# Substitutions in a nanobody against the RimO N-terminal domain

The target is the MTTase N-terminal domain of ribosomal protein uS12 methylthiotransferase RimO from *Lachnoclostridium phytofermentans*.

Target sequence: MKIFFISLGCDKNLVDSEVMLGLIRDRGFELTNDESEADIIVVNTCCFIHDAKEESINTILEMAEYKKSGSLKGLIVTGCLAQRYKEDILAEIPEVDALLGTTSYDAITEVIDKVLG

Starting nanobody, numbered sequentially along its chain: QVQLVESGGGSVQAGGSLRLSCAASGNTDSIFIMGWFRQAPGKEREGVAALLTGGGSTYYADSVKGRFTVSLDNAKNTVYLQMNSLKPEDTALYYCAAAKFNLPKKILSETQYDYWGQGTQVTVSA

Backbone model:
């Protein structure tokens, strides 16, 4: 099971990403740097400023193309875009399989398991 | 930790109404979604209604659309289920549920939820 992890934006996001990556490795998942071969893509989003929000949305849409092509088993969106704009994501990006907010990063491996199950 | 306590169950005749309440306590800031489930005797537990916290988007099982309304009072951390035009088929133990994440395609599935209340009985007589 190969996980591609994208960390967007600011220094706080990097700290949260390292926590989640640690949990992912401890669970025994393999990390990959090739999104085309990933089974799961996790996008840790940033919406601190407008440009970071736009970058986050565009990144999600790019990764959603792997769901459309059938190569990707799951697309997970976390971080502040997921927290603040969850209803917009749900309505507009049906390729997203899970949303995980900024207060729940410790649930990342449970979410991966539920997406795969 | 999140704790959920349901109330408002009881007996009512067909065509009547009941309002269920679910009070959340503990780490309520982590709650991303809340839902209502029910289990009738001899049947599997089924999703009834759900609500995303924040924006308040709601989701309903087809069997209850137009009759049941889910709502949230953020100040009290309490979700409600208003049940109107009740039928004997609505007789069940009703559970409140919550989760720290959303699985958009599984909003009315037990898989979505981690925290559960003890249930409150609703009985609808013919």
């Amino acid at each position: 099971m190969k996980i591609f992890f994208i960390s967007l934006g600011c220094d706080k996001n990097l700290v949260d990403s390292e926590v989640m990556l640690g949990l992912i490795r401890d669970r025994g998942f393999e990390l990959t740097n090739d999104e085309s071969e990933a089974d799961i893509i996790v996008v840790n989003t940033c919406c601190f400023i407008h440009d970071a929000k736009e970058e986050s949305i565009n990144t999600i849409l790019e990764m959603a193309e792997y769901k459309k092509s059938g190569s990707l088993k799951g697309l997970i969106v976390t971080g502040c875009l997921a927290q603040r704009y969850k209803e917009d994501i749900l309505a507009e990006i049906p390729e997203v399989d899970a949303l995980l907010g900024t207060t729940s990063y410790d649930a990342i491996t449970e979410v991966i398991d539920k997406v795969l199950g | 930790q999140v704790q959920l306590v349901e109330s408002g169950g009881g007996s009512v005749q067909a065509g009547g109404s009941l309002r269920l309440s679910c009070a959340a306590s503990g780490n309520t800031d982590s709650i991303f979604i809340m839902g209502w489930f029910r289990q009738a005797p001899g049947k599997e537990r089924e999703g009834v209604a759900a609500l995303l916290t924040g924006g308040g988007s709601t989701y309903y099982a087809d069997s209850v659309k137009g009759r049941f309304t889910v709502s949230l009072d953020n100040a009290k951390n309490t979700v409600y289920l208003q049940m109107n035009s009740l039928k004997p088929e609505d007789t069940a133990l009703y559970y409140c549920a919550a989760a720290k994440f959303n699985l958009p395609k599984k909003i009315l599935s037990e898989t979505q939820y981690d925290y559960w209340g003890q249930g409150t009985q609703v009985t609808v007589s013919a």

Every structure and binding outcome here comes from computation, not experiment.

## 1. S30Q and G56L

S30Q in CDR1 and G56L in CDR2 leave predicted binding about the same. Gln30 hydrogen-bonds to target loop residues Thr103 and Ser104, which serine only grazed. Leu56 keeps a backbone hydrogen bond to target Glu87, but neighboring binder residues lose contacts with Lys86 and Glu87, perhaps canceling the gain. The starting design remains the current lead.

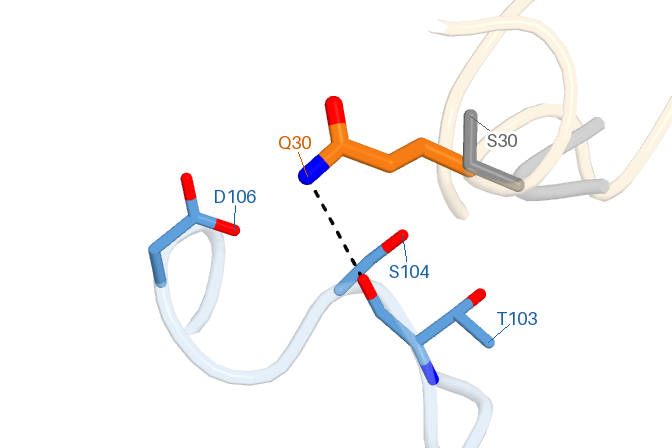
S30Q beside target Thr103, Ser104 and Asp106, with the old side chain gray, the new one orange and target residues blue. Dashes in these pictures mark polar contacts in a single prediction; the text counts only contacts that most of the models share.

## 2. F101K and K105Y

With F101K and K105Y in CDR3, predicted binding is far weaker. In the current lead, Phe101 rests against target Leu100, Glu110, Val111 and Lys114, while Lys105 forms a salt bridge with target Asp97. The mutant cannot be placed reliably, so the cost of putting a charge in that largely nonpolar niche is only an inference.

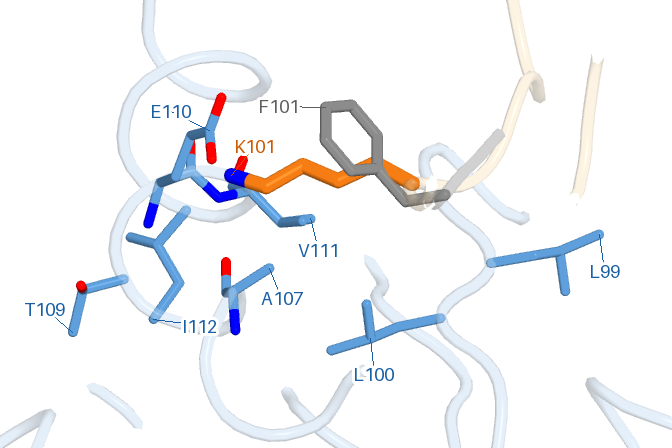
F101K laid onto the earlier design's pose, near target Leu100, Glu110 and Val111.

## 3. L52F, T53P and N102D

Predicted binding is much weaker when L52F and T53P in CDR2 accompany N102D in CDR3. Phe52 touches more of the target than leucine did, but Pro53 loses threonine's hydrogen bonds to target Lys86. Asp102 keeps the backbone pairing with target Leu99 while bringing a charge beside that hydrophobic residue. Either effect could contribute.

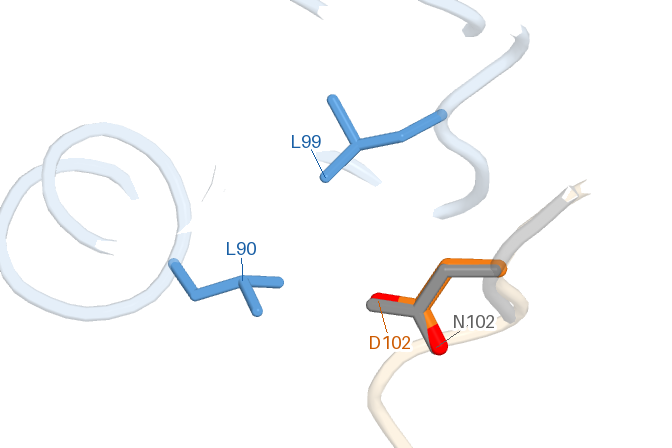
N102D beside target Leu90 and Leu99.

## 4. S57E and Y59D

The CDR2 pair S57E and Y59D makes predicted binding far weaker. The current lead's Ser57 hydrogen-bonds to helical target residue Glu87, and its Tyr59 skims target Leu90. No dependable pose emerges, though repulsion between the new carboxylates and Glu87 is plausible.

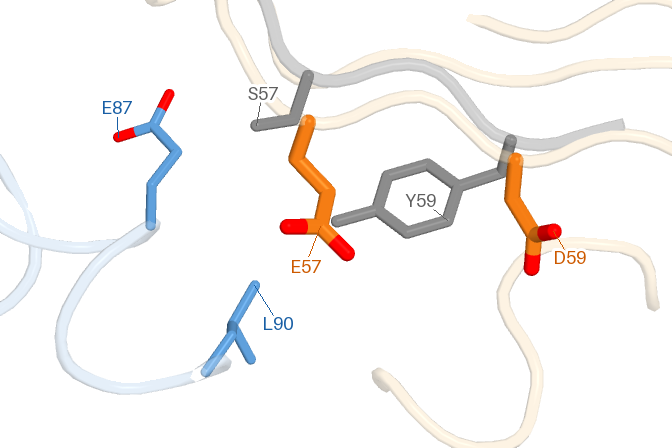
S57E and Y59D with target Glu87 and Leu90.

## 5. L52K, K100Y and F101Y

This mutant combines L52K, K100Y and F101Y, and its predicted binding is far weaker. It replaces a leucine lying against target Glu87, a lysine paired with target Asp106, and the well-packed phenylalanine. Its placement is too uncertain to show which change matters.

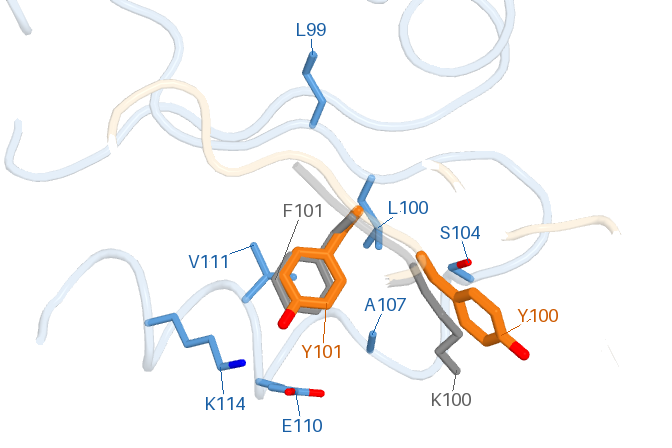
F101Y and K100Y laid onto the earlier design's pose, near target Leu100, Ser104, Glu110 and Val111.

## 6. S30L, F32M and S57N

Together, S30L, F32M and S57N give much weaker predicted binding. In the current lead's CDR1, Phe32 lies against target Lys86, Leu99 and Gly101. Flexible methionine may replace that flat ring poorly, and asparagine may not reproduce serine's fit at target Glu87. Without a trustworthy pose, both ideas remain tentative.

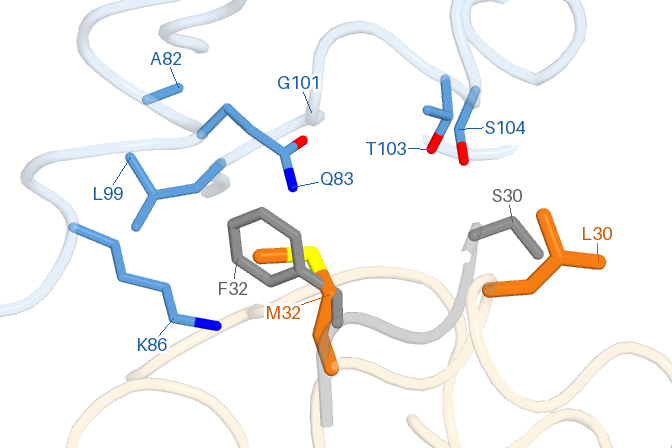
F32M and S30L with target Lys86, Leu99, Gly101, Thr103 and Ser104.

## 7. G56T, K100R and T111V

With G56T, K100R and T111V, predicted binding is stronger. Thr56 keeps the backbone bond to target Glu87, and Arg100 preserves lysine's contacts with target Ser104 and Asp106. Binder Val111, in CDR3, adds packing against target Lys114, whose long carbon chain suits a nonpolar neighbor. No substitution can be credited alone, and all three carry forward in the current lead.

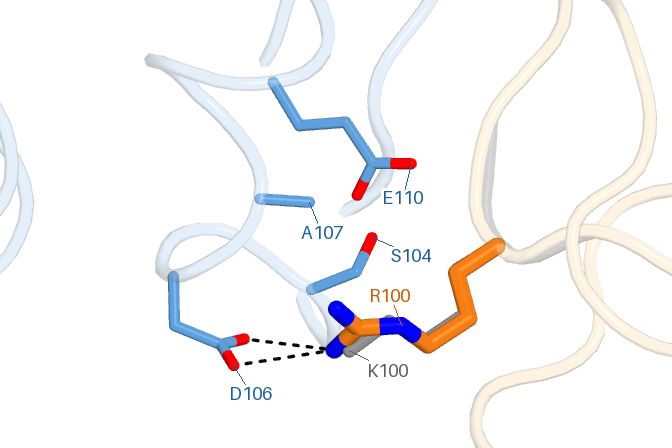
K100R among target Ser104, Asp106, Ala107 and Glu110.

## 8. S57R and P104I

Predicted binding is weaker after S57R and P104I. Binder Ile104 extends proline's contacts with target Leu90 and Asp97 to Val96, Ala98 and Leu99, and adds a backbone bond to Asp97. Arg57 reaches target Ala91 but loses serine's side-chain hydrogen bond to Glu87. That loss may outweigh the extra packing, although the substitutions are not separated.

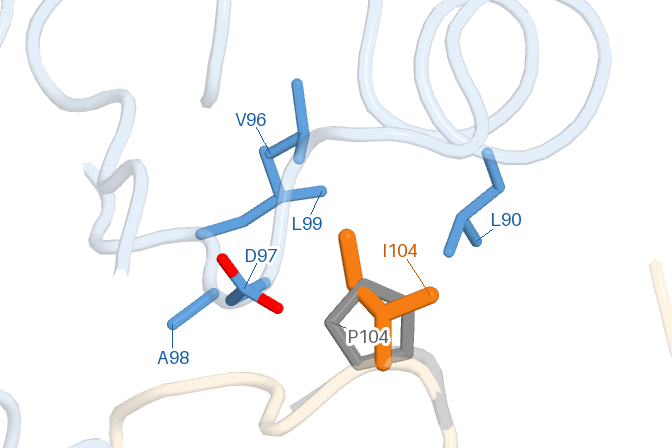
P104I with target Leu90 and Val96 through Leu99.

## 9. L52I and L103I

Two isomer swaps, L52I and L103I, yield weaker predicted binding. Ile52 trades target Leu90 for Glu87, while Ile103 trades target Ala98 for Val115. Binder Thr53, Thr56 and Arg100 lose hydrogen bonds, though other contacts appear. This mixed picture offers no clear explanation.

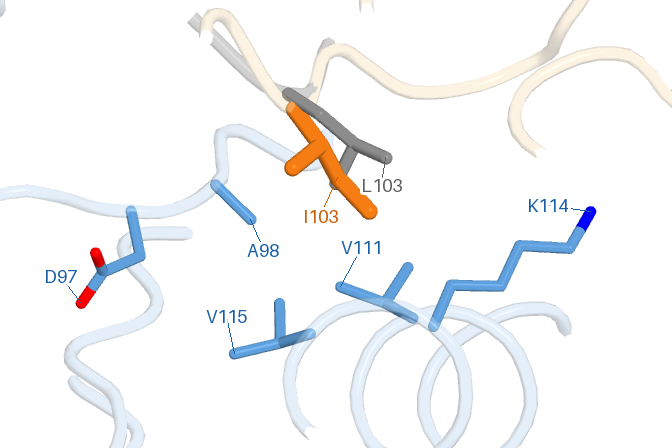
L103I near target Ala98, Val111, Lys114 and Val115.

## 10. N102G, L103Y and Y113F

The CDR3 substitutions N102G, L103Y and Y113F make predicted binding far weaker. Gly102 still pairs with the backbone of target Leu99, Tyr103 adds contact with target Val115, and Phe113 gives up only a marginal touch on target Lys114. These contacts hardly explain the drop, though glycine might loosen the loop.

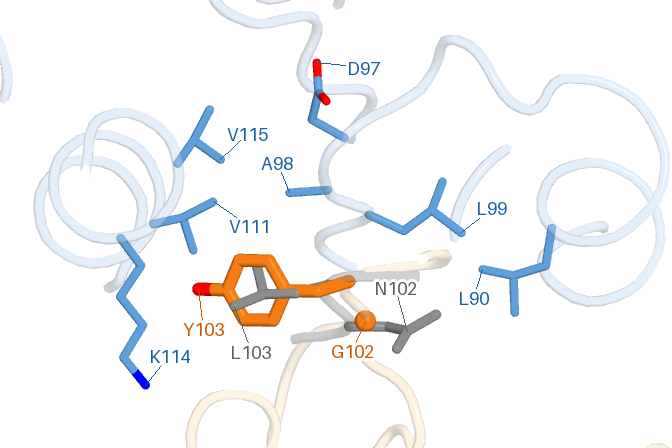
L103Y and N102G with target Ala98, Leu99, Lys114 and Val115.

## 11. T53V and N102F

Predicted binding is stronger after T53V and N102F. Phe102 retains the backbone pairing with the target strand at Leu99 and now presses against Leu90 and Leu99. Val53 loses the hydroxyl's hydrogen bond to target Lys86 but keeps the backbone one. Covering the leucines with an aromatic ring plausibly outweighs that loss. This mutant becomes the current lead.

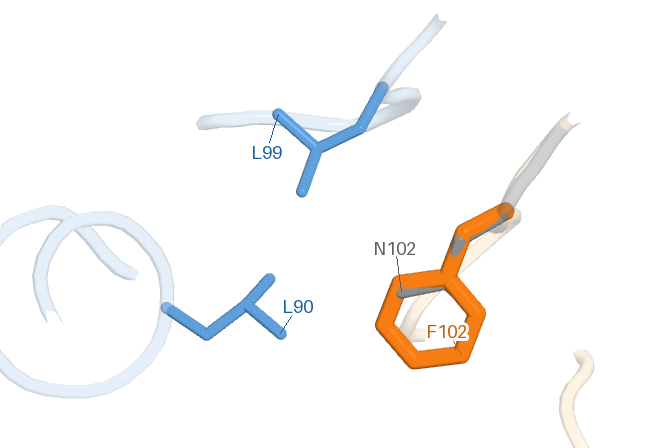
N102F beside target Leu90 and Leu99.

## 12. T56G, R100D and V111T

Combining R100D with the reversions T56G and V111T gives weaker predicted binding. Gly56 now only brushes target Glu87, whereas binder Thr111 keeps valine's contacts with target Lys114. Asp100 loses the salt bridge to target Asp106 and may be repelled by it, though the reversions could share responsibility.

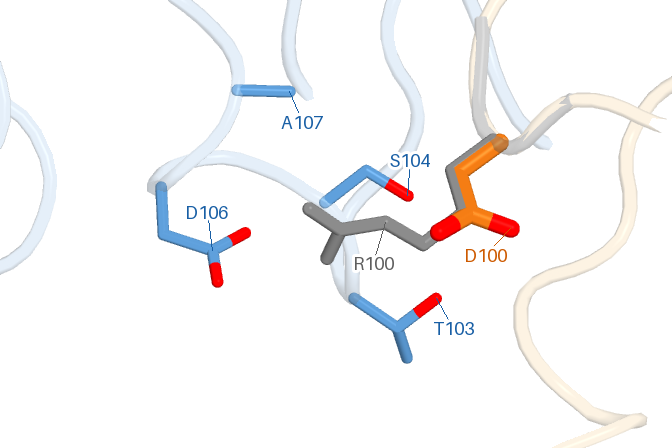
R100D near target Thr103, Ser104, Asp106 and Ala107.

## 13. L52I and K105N

The pair L52I and K105N makes predicted binding stronger. Ile52 stays against target Lys86 and adds Glu87, which binder Phe102 now also reaches. Asn105 gives up the salt bridge to target Asp97 but removes a positive charge near target Lys67. Because L52I also appears in the weaker mutant 9, relief of repulsion or the changed surroundings may matter. Both substitutions join the current lead.

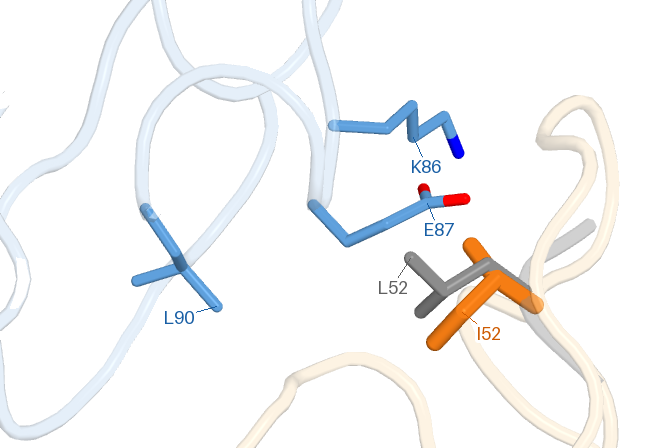
L52I with target Lys86, Glu87 and Leu90.

## 14. T56I and Y113E

Predicted binding is essentially unchanged by T56I and Y113E. Ile56 keeps the bond to target Glu87, which uses the backbone and so needs no hydroxyl. Glu113 gains a backbone hydrogen bond to target Lys114, while binder Lys106 and Asp114 lose their bonds to it. The exchanges seem to balance, and the current lead stays.

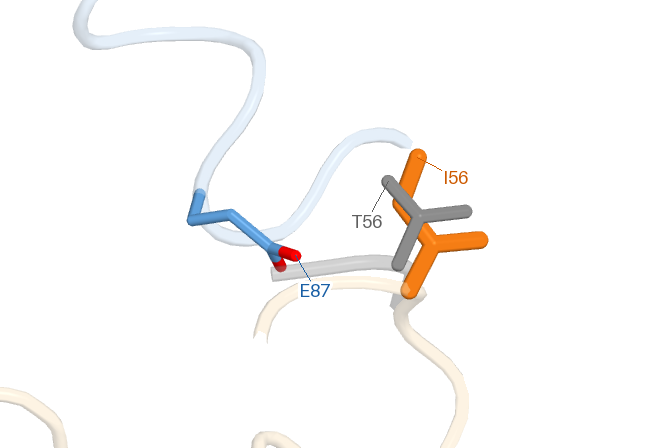
T56I beside target Glu87.

## 15. F101H and F102M

With F101H and F102M, predicted binding is weaker. His101 gains a hydrogen bond to target Lys114 but no longer rests against Glu110. Met102 keeps the backbone pairing and its contact with target Leu90, yet stops packing against Glu87 and Leu99. Broad, nonpolar rings appear to fill these sites better.

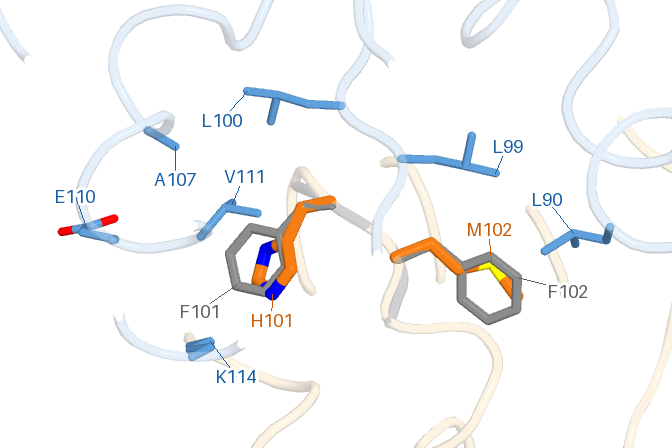
F101H and F102M among target Leu90, Leu99, Glu110, Val111 and Lys114.

## 16. R100L and N105S

R100L and N105S leave predicted binding about level. Leu100 loses the salt bridge to target Asp106, but keeps the backbone bond to target Ser104 and settles against it. Ser105 drops an already faint contact with target Asp97. The salt bridge therefore looks dispensable here. Neither substitution is carried forward.

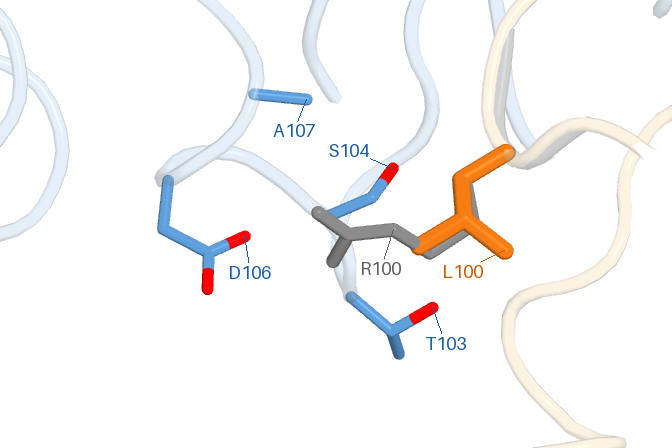
R100L near target Thr103, Ser104, Asp106 and Ala107.

## What this target wants from a binder

The best design is mutant 13, carrying L52I, T53V, G56T, K100R, N102F, K105N and T111V. Its predicted binding is far stronger than the starting design's, and its interface is modeled with confidence.

Final sequence: QVQLVESGGGSVQAGGSLRLSCAASGNTDSIFIMGWFRQAPGKEREGVAALIVGGTSTYYADSVKGRFTVSLDNAKNTVYLQMNSLKPEDTALYYCAAARFFLPNKILSEVQYDYWGQGTQVTVSA

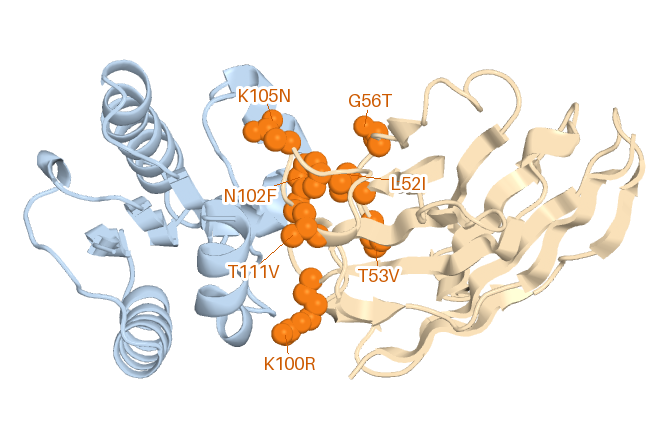
The final complex, with the target pale blue, the binder pale orange and side chains that differ from the start as orange spheres.

Every mutant combines substitutions, so preferences at single positions are inferences. The predictions favor a hydrophobic CDR3 stretch along the target's strand and neighboring helices. Binder Phe101 meets target Glu110, Val111 and Lys114, while Phe102 covers target Leu90 and Leu99 and pairs with the strand backbone. Binder Leu103, Pro104 and Val111, with Phe32 from CDR1, extend this packing.

Around target Lys86 and Glu87, the predictions favor an aliphatic residue at binder position 52, backbone hydrogen bonds from 53 and 56, and a small hydrogen-bonding serine at 57. Position 56 accepts varied side chains. In CDR3, position 100 accommodates lysine, arginine or leucine, and a small, neutral polar residue suffices at 105.

The predictions argue against replacing binder Phe32, Ser57, Phe101 or Leu103, placing proline at 53, or bringing acidic side chains toward target Glu87, Asp106 or the Leu90 and Leu99 patch. Extra contacts alone do not ensure stronger predicted binding.